# Minibinder variants against an EthD domain-containing protein

The site on this EthD domain-containing protein from Pseudomonadota posed a problem of mixed chemistry. Methionines, leucines and aromatic rings from its helices and strands lay beside charged and polar groups, so a binder had to cover greasy surface without stranding those groups away from water or a partner.

Target sequence: MIKVVTLLFKKPGLSKDEFRDYYENHHCQLGEKYLAPHALRYVRRYPILAGDGADDPEFDVMMEVWFENYHAMESAMGEMTTETAQAELSEDEEKLFDRDRTQSFIVDECESDLDVAEAQRDQEEL

Starting design, a 91-residue helical minibinder: SRAELFELNKKAKKALMKAKETGDVDELIKDILKYIAELQEIVKGTPQAKAVEQLRKDYEEVRRKSSSLEAHIKAMKKLMKAIIATLFAYL

Folding the sequences together gives this model.
Amino acid sequence: MIKVVTLLFKKPGLSKDEFRDYYENHHCQLGEKYLAPHALRYVRRYPILAGDGADDPEFDVMMEVWFENYHAMESAMGEMTTETAQAELSEDEEKLFDRDRTQSFIVDECESDLDVAEAQRDQEEL
Amino acid sequence: SRAELFELNKKAKKALMKAKETGDVDELIKDILKYIAELQEIVKGTPQAKAVEQLRKDYEEVRRKSSSLEAHIKAMKKLMKAIIATLFAYL
């Protein structure tokens, strides 16, 4: 499984509400167009708790895309290279994001098995 | 551009498969250096340029420490992950 994670920043001059509304009502539809049927998941995570009120988070949204395998990911890459795709995506990206601050990476995910942990707790109670 | 990133990723995958097949570490090293340089030009003037420069520095360390095929296959995979992350960054 391939998991892409991106920390994205709103374009200066947009409010947080304007940024979220445009992303969720317009830009994500372009993402959906090119990611379906290839991606398993396409997610935007907006921070709700911006610290203790003094500091904003360093990013405005965390975006994730998941692919089952390399072939699915490569198929999505190929769809985004057409003249039409590049024009549509570039226009929205210029309106929405501070592209100079973006951080994107593939993650190495380590997951706990909570079913095993729960079963182990039940044994210790006995 | 995304088209340039897509073509670079395809070249890197082909070079990786060839290296696994032939065991030619010297050719793989030449390919990695070439594709890092290509990626640097593609991301020039963007925030990704800093991450790609760090990738280049990390690879110089790999070259200094190891001549093993396995180490350089891992390095090519890391380069491919950087290309993929860059291509999907603004969705």
């Amino acid at each position: 499984m391939i998991k892409v994670v991106t920390l994205l920043f709103k374009k200066p001059g947009l409010s947080k509400d304007e940024f979220r509304d445009y992303y969720e009502n317009h830009h994500c539809q372009l993402g959906e167009k090119y990611l379906a049927p290839h991606a398993l998941r396409y997610v935007r995570r907006y921070p709700i708790l911006a610290g203790d009120g003094a500091d904003d988070p360093e990013f405005d949204v965390m975006m994730e895309v998941w692919f089952e395998n390399y072939h699915a990911m490569e198929s999505a890459m190929g769809e985004m290279t057409t003249e039409t795709a590049q024009a549509e995506l570039s226009e929205d990206e210029e309106k929405l994001f501070d592209r100079d601050r973006t951080q994107s990476f593939i993650v190495d995910e380590c997951e706990s098995d909570l079913d095993v942990a729960e079963a182990q707790r039940d044994q210790e109670e006995l | 551009s995304r088209a340039e990133l897509f073509e670079l990723n395809k070249k890197a995958k082909k070079a990786l498969m060839k290296a696994k097949e032939t065991g030619d570490v010297d050719e793989l090293i030449k390919d990695i250096l070439k594709y890092i340089a290509e990626l640097q030009e593609i991301v020039k003037g963007t925030p990704q340029a800093k991450a790609v420069e760090q990738l280049r520095k990390d690879y110089e360390e790999v070259r200094r420490k190891s001549s093993s095929l396995e180490a350089h296959i891992k390095a090519m995979k890391k380069l491919m992950k950087a290309i993929i992350a860059t291509l999907f960054a603004y969705l």

All structures and outcomes here were computed predictions, and none was measured in an experiment. A script chose the edits, applying each set to the best design so far, against which the mutant was then ranked. Edits always refer to the binder.

## Mutant 1

Lys13Leu ranked better and was carried forward. Both side chains rested against target Tyr70 from the binder's first helix, but leucine probably suited the ring by offering hydrocarbon without a charge. Along the same helix, Ala3 gained contact with target Thr81, and Phe6 with target Glu74.

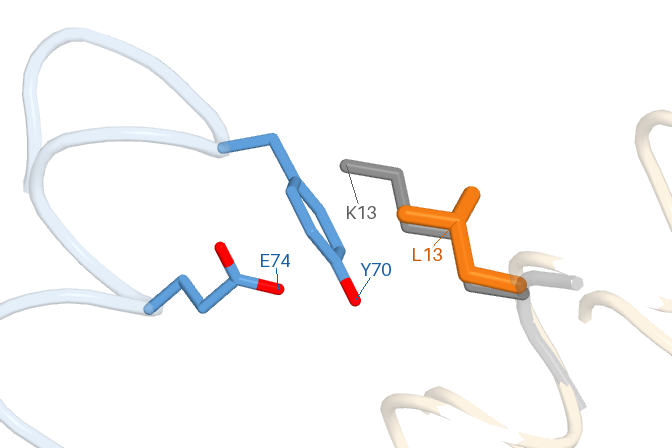
Lys13Leu beside target Tyr70 and Glu74, with the old side chain gray, the new one orange and target residues blue. Dashes in these pictures mark polar contacts in a single prediction; only those that persist from model to model count as bonds in the text.

## Mutant 2

Pro47Val and Leu87Phe together ranked better, and both were kept. In a binder loop, Val47 retained target Asp100 and exchanged Arg99 for Arg101 and Thr102. In the fourth helix, Phe87 extended beyond leucine's contact with target Met77 to Met80 and Thr81. Aromatic rings generally fit well against methionine, though neither edit was tested alone.

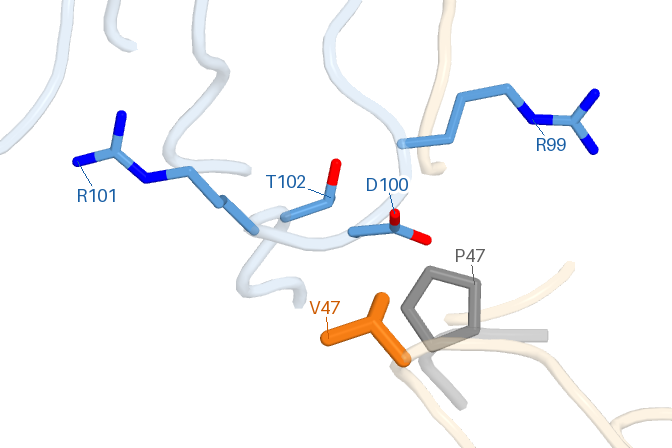
Pro47Val beside the target loop from Arg99 to Thr102.

## Mutant 3

With Phe6Ile and Lys10Tyr, the design ranked far worse and was set aside. In the first helix, Ile6 still met target Met77 and Thr81 but lost the ring's reach to Glu74 and Gly78. Tyr10 leaned on target Glu74, which lysine had only grazed. Poorer coverage at position 6 may have mattered, but the tyrosine could also have been responsible.

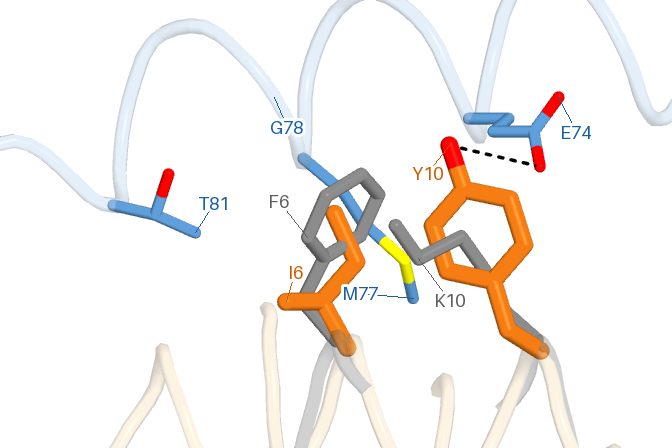
Phe6Ile and Lys10Tyr with target Glu74, Met77, Gly78 and Thr81.

## Mutant 4

The combination of Ala3Thr, Phe6Leu, Lys10Met and Leu91Arg ranked far worse. The binder's terminal Leu91 had nestled among target Leu35, Tyr42 and Met80, its backbone hydrogen-bonded to Tyr23 and Tyr42. Arginine lost all of this and merely brushed target Glu93, suggesting that the pocket disfavored a charged side chain. Leu6 also gave up target Glu74 and Gly78, while Thr3 and Met10 kept their predecessors' partners.

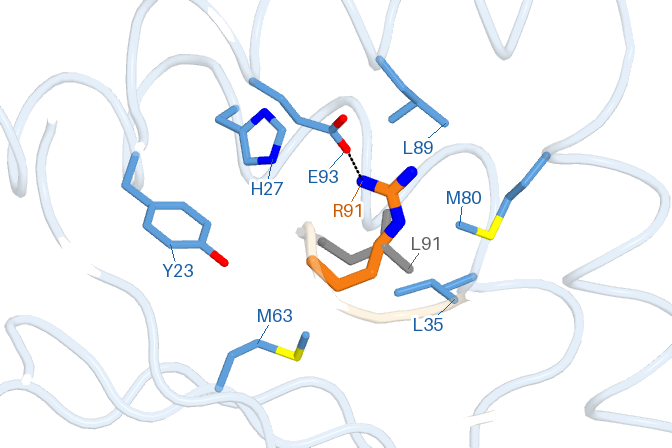
Leu91Arg with target residues including Tyr23, Leu35, Met80 and Glu93.

## Mutant 5

Leu13Val with Lys81Ile ranked about the same, so neither was adopted. Val13 still touched target Tyr70, and Ile81, in the fourth helix, took over lysine's contact with target Ile106. Both positions seemed to tolerate a branched hydrocarbon.

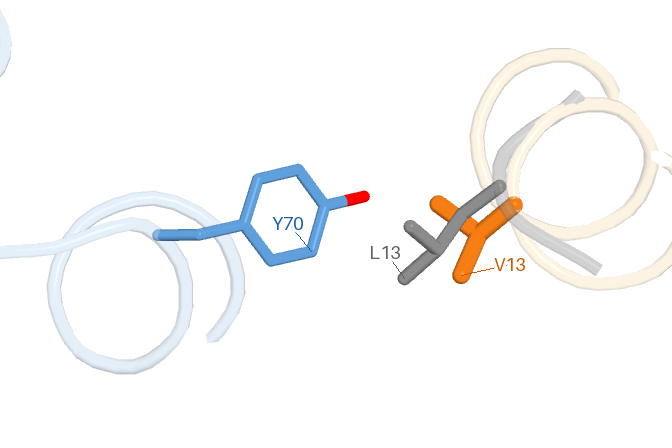
Leu13Val next to target Tyr70.

## Mutant 6

Ser1Met, Phe87Val, Ala89Gly and Tyr90Asp gave a mutant that ranked worse. In the binder's tail, Asp90 formed a salt bridge with target Arg99, but lost tyrosine's contacts with Leu8 and Thr102 and put a negative charge near Glu93. Val87 no longer reached target Met80 or Thr81, while Gly89 kept the backbone hydrogen bond to target Thr6. Lost packing and charge repulsion plausibly outweighed the salt bridge.

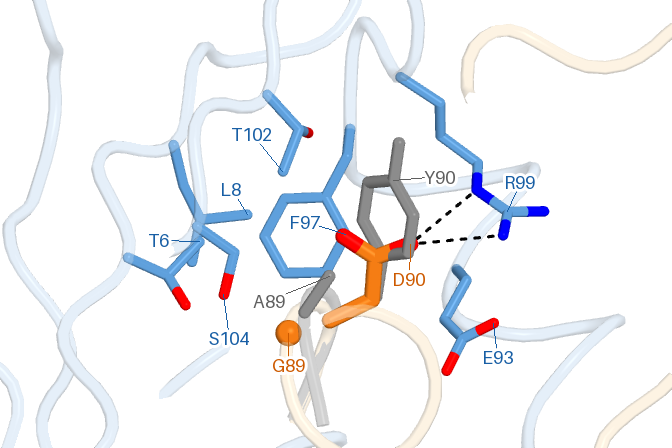
Tyr90Asp and Ala89Gly with target residues including Thr6, Leu8, Glu93 and Arg99.

## Mutant 7

The mutant carrying Leu13Arg, Gln48Ile, Phe88Leu and Leu91Tyr ranked far worse. It could not be placed reliably on the target, so no new contacts explained the result. Binder Phe88 had occupied a hydrophobic hollow lined by target Val4, Phe67, Met73, Ala76, Met77 and Met80. Shrinking that side chain while enlarging binder residue 91 might have spoiled the fit.

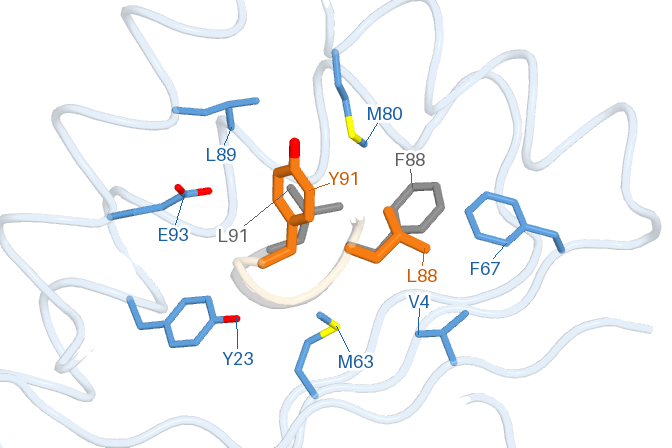
Leu91Tyr and Phe88Leu with target residues including Val4, Tyr23, Phe67 and Met80.

## Mutant 8

Phe87Met paired with Tyr90Ile ranked worse. Ile90 kept the backbone hydrogen bond to target His27 and lay against Glu93 and Phe97, but fell short of Leu8, Arg99 and Thr102. Met87 lost target Thr81. Hydrophobicity alone apparently could not replace tyrosine's length and hydroxyl, although either edit may have contributed.

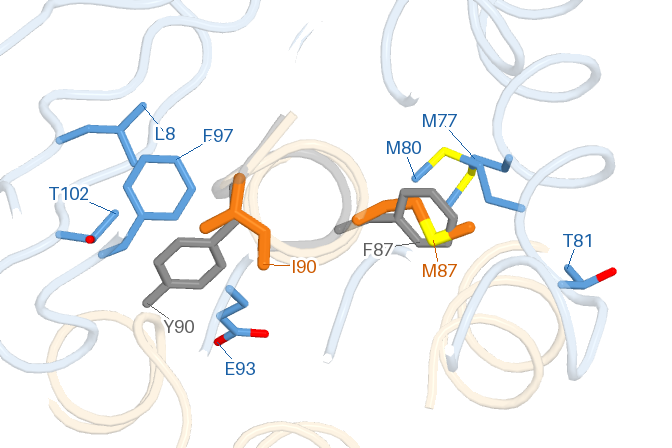
Tyr90Ile and Phe87Met with target residues including Met77, Met80, Glu93 and Phe97.

## Mutant 9

Ala3Val and Lys81Tyr ranked better, giving a new best design so far. Near the start of the first helix, Val3 traded a backbone hydrogen bond to target Gln86 for packing against Thr81, and binder Arg2 gained target Met80. Tyr81 lay on target Ile106, as lysine had. Added nonpolar surface at either position could explain the gain.

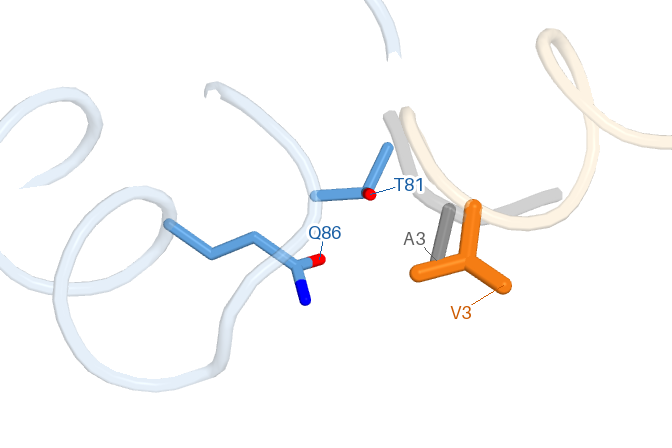
Ala3Val near target Thr81 and Gln86.

## Mutant 10

After Arg2Met and Phe6Tyr, the ranking was essentially unchanged, and neither edit was kept. Met2 gave up the salt bridge to target Glu93 but stayed against Met80 and Leu89 and added Gln86. Tyr6 preserved the ring's coverage of target Met77, Gly78 and Thr81 and hydrogen-bonded to Glu74. The edits may have been individually neutral or may have offset each other.

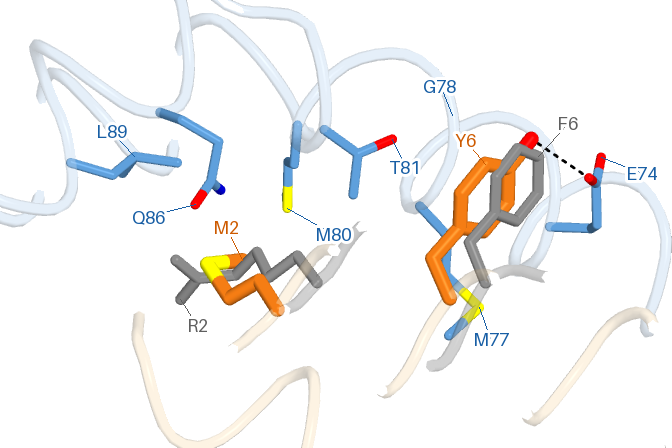
Phe6Tyr and Arg2Met with target residues including Glu74, Met77, Met80 and Gln86.

## Mutant 11

Together, Ser1Leu, Arg2Asn, Ile84Tyr and Phe87Met ranked far worse. In the fourth helix, Tyr84 kept target Met73 and Met77 but left Ile106 for Tyr70 and Glu74, perhaps because it was too large for isoleucine's place between helix and strand. Asn2 lost the salt bridge and Met87 lost target Thr81, so the cause could have been shared.

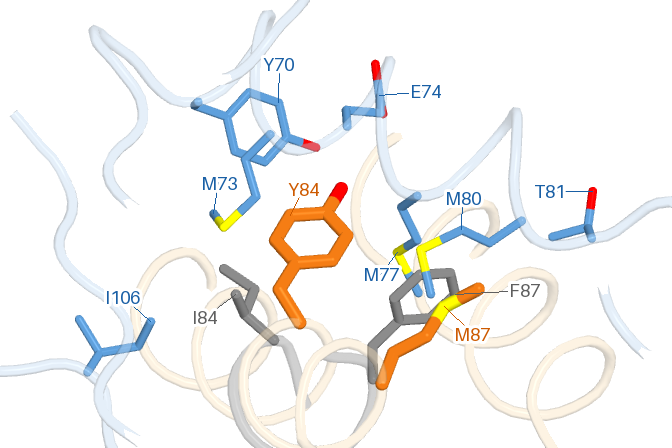
Ile84Tyr and Phe87Met with target residues including Tyr70, Met73, Met77 and Ile106.

## Mutant 12

Tyr81Phe with Leu91Gly ranked far worse. Phe81 maintained the contact with target Ile106, whereas Gly91 made no lasting contact and lost even the backbone hydrogen bonds to target Tyr23, His27 and Tyr42. The likeliest reading was that leucine's side chain had held the chain end where those bonds could form.

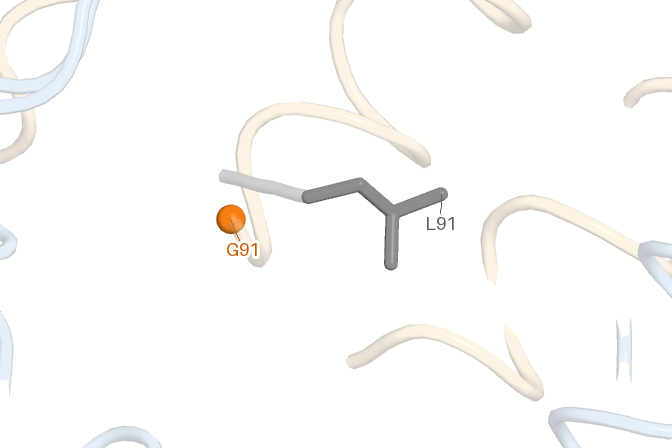
Leu91Gly, with the old binder laid onto the new pose and no target residue near enough to draw.

## Mutant 13

On its own, Ala89Leu ranked worse. At the end of the fourth helix, the leucine reached target Thr102 but lost alanine's backbone hydrogen bond to target Thr6. Binder Tyr90 also lost its hydrogen bond to target Thr102. The extra bulk probably disturbed the helix's close approach to the target's strands.

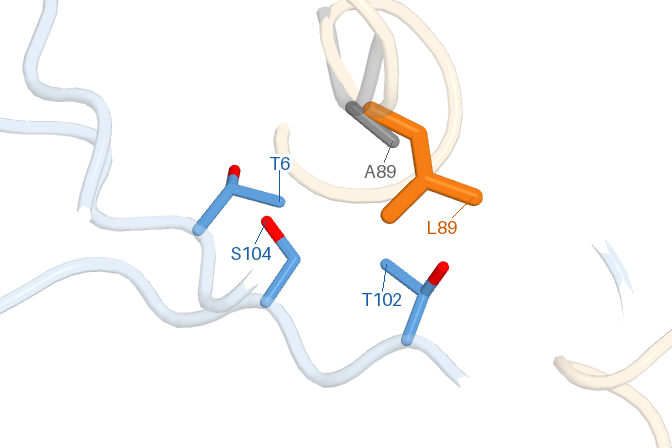
Ala89Leu among target Thr6, Thr102 and Ser104.

## Mutant 14

Leu91Met ranked about level with the best design so far, and leucine stayed. Methionine kept the backbone hydrogen bonds to target Tyr23 and Tyr42, though not to His27, and touched Gly31, Met63 and Leu89 as well as Leu35 and Met80. The pocket seemed to accept another flexible hydrophobic side chain without rewarding its longer reach.

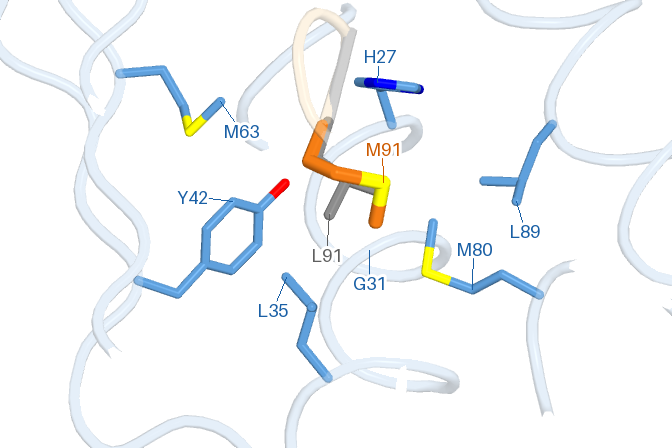
Leu91Met with target residues including Gly31, Leu35, Tyr42, Met63 and Met80.

## Mutant 15

Leu13Tyr and Val47Pro left the ranking about where it was and were not retained. Tyr13 spanned target Tyr70 and His71, while Pro47 kept target Asp100 and moved from Thr102 back to Arg99. This hinted that Leu87Phe had driven the gain in mutant 2, unless the tyrosine here masked a cost of proline.

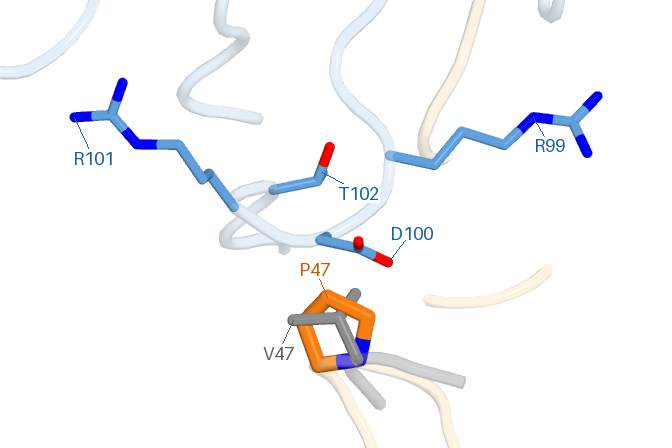
Val47Pro alongside target Arg99, Asp100, Arg101 and Thr102.

## Mutant 16

With Arg2Leu, Val47Gln, Phe87Tyr and Tyr90Gln, the mutant ranked worse. Gln90 held the backbone hydrogen bond to target His27 but lost Leu8, Phe97, Arg99 and Thr102, again suggesting a role for the ring. Leu2 also forfeited the salt bridge, Tyr87 exchanged target Thr81 for a hydrogen bond to the Met77 backbone, and Gln47 stayed on the target loop.

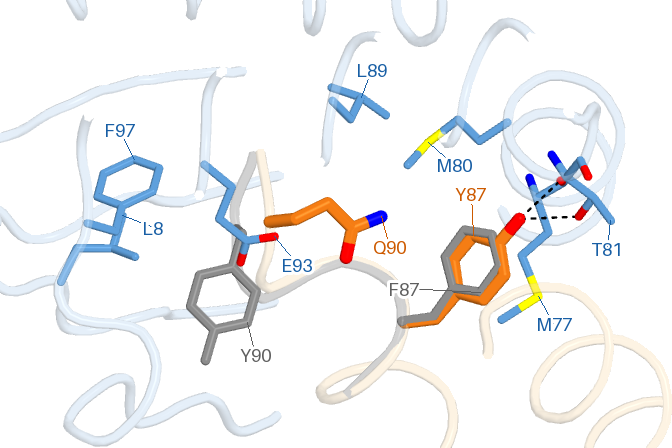
Tyr90Gln and Phe87Tyr with target residues including Leu8, Met77, Glu93 and Phe97.

## Mutant 17

Glu7Ala, Leu13Phe, Gln48Phe and Tyr81His ranked better, and all were carried forward. Phe13 covered target His71 as well as Tyr70. In the third helix, Phe48 settled against target Thr102, where glutamine had made no stable contact. His81 remained on target Ile106, and position 7 stayed off the interface. The new phenyl rings offered a plausible explanation, but no edit was isolated.

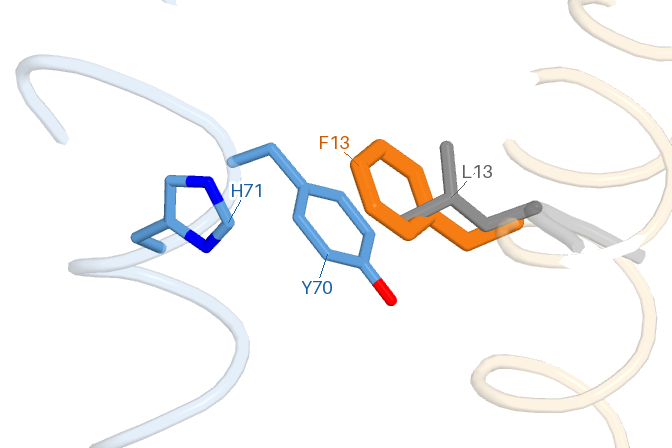
Leu13Phe beside target Tyr70 and His71.

## Mutant 18

Asn9Gly combined with Ile84Met ranked worse. Gly9 hydrogen-bonded to target Tyr70 through its backbone but lacked asparagine's contact with Met77, and glycine may also have loosened the first helix. Met84 kept target Met73 while shifting from Met77 and Ile106 to Ile2 and Tyr70. Both edits thus withdrew from target Met77, a possible cause of the decline.

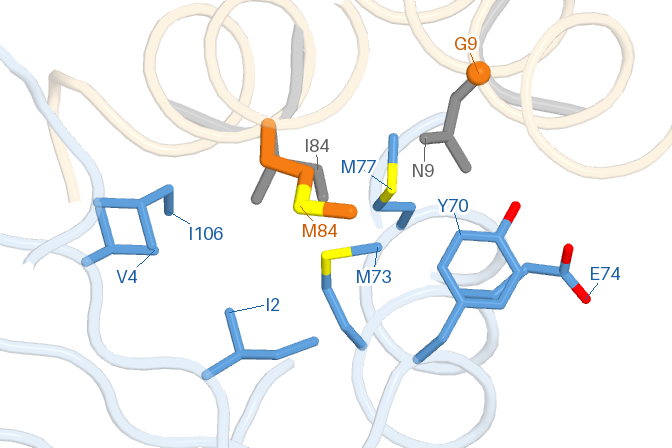
Ile84Met and Asn9Gly with target residues including Ile2, Tyr70, Met77 and Ile106.

## Mutant 19

The set of Phe13Lys, Phe48Gln, Thr86Ala and Ala89Gly ranked far worse and was dropped. Lys13 lost target His71, Gln48 left target Thr102, and Ala86 lost a faint touch on target Ser104. Gly89 made a backbone hydrogen bond to target Thr6. Removing the rings probably hurt, and glycine may have made the helix end too flexible.

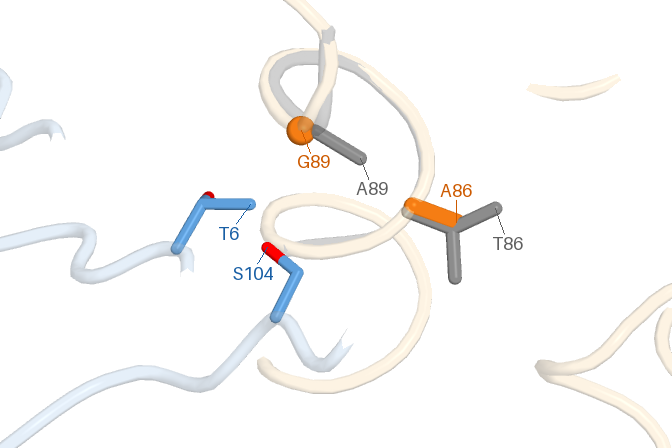
Ala89Gly and Thr86Ala near target Thr6 and Ser104.

## The best design overall

Mutant 17 was the best design. It ranked far better than the start, with a confidently predicted interface, and differed from it by Ala3Val, Glu7Ala, Lys13Phe, Pro47Val, Gln48Phe, Lys81His and Leu87Phe.

Final sequence: SRVELFALNKKAFKALMKAKETGDVDELIKDILKYIAELQEIVKGTVFAKAVEQLRKDYEEVRRKSSSLEAHIKAMKKLMHAIIATFFAYL

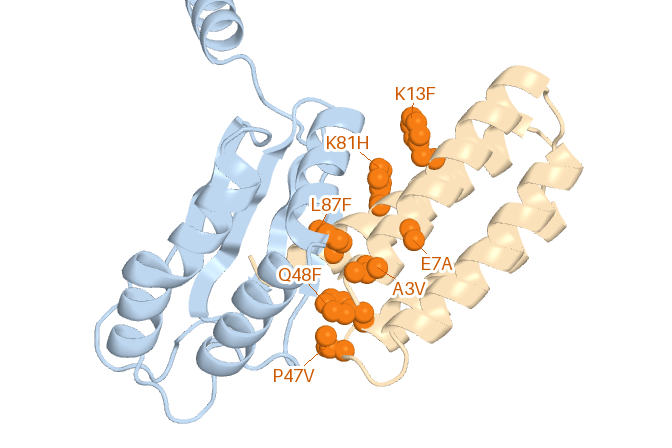
The whole final complex, with the target pale blue, the binder pale orange and side chains that differ from the start as orange spheres.

## What the target wanted from a binder

The predictions favored an interface built on the binder's fourth helix and tail. Ile84 bridged target Met73, Met77 and Ile106, while Phe87 and Phe88 covered the methionine-rich surface. Position 89 did better with alanine than leucine, Tyr90 supplied both a ring and hydrogen bonding near target Phe97 and Arg99, and position 91 suited leucine or methionine.

Around this core, the favored designs had an aromatic ring at binder position 6, asparagine at 9 and an uncharged, largely hydrophobic residue at 13 against target Tyr70. Binder Val3 and Phe48 accompanied gains, and positions 47 and 81 tolerated varied side chains.

The changes to avoid, by these predictions, were arginine, glycine or tyrosine at 91, leucine at 89, loss of the rings at 6, 87, 88 or 90, and tyrosine or methionine at 84. Apart from Ala89Leu, these came with other edits, so their individual effects on predicted binding remained uncertain.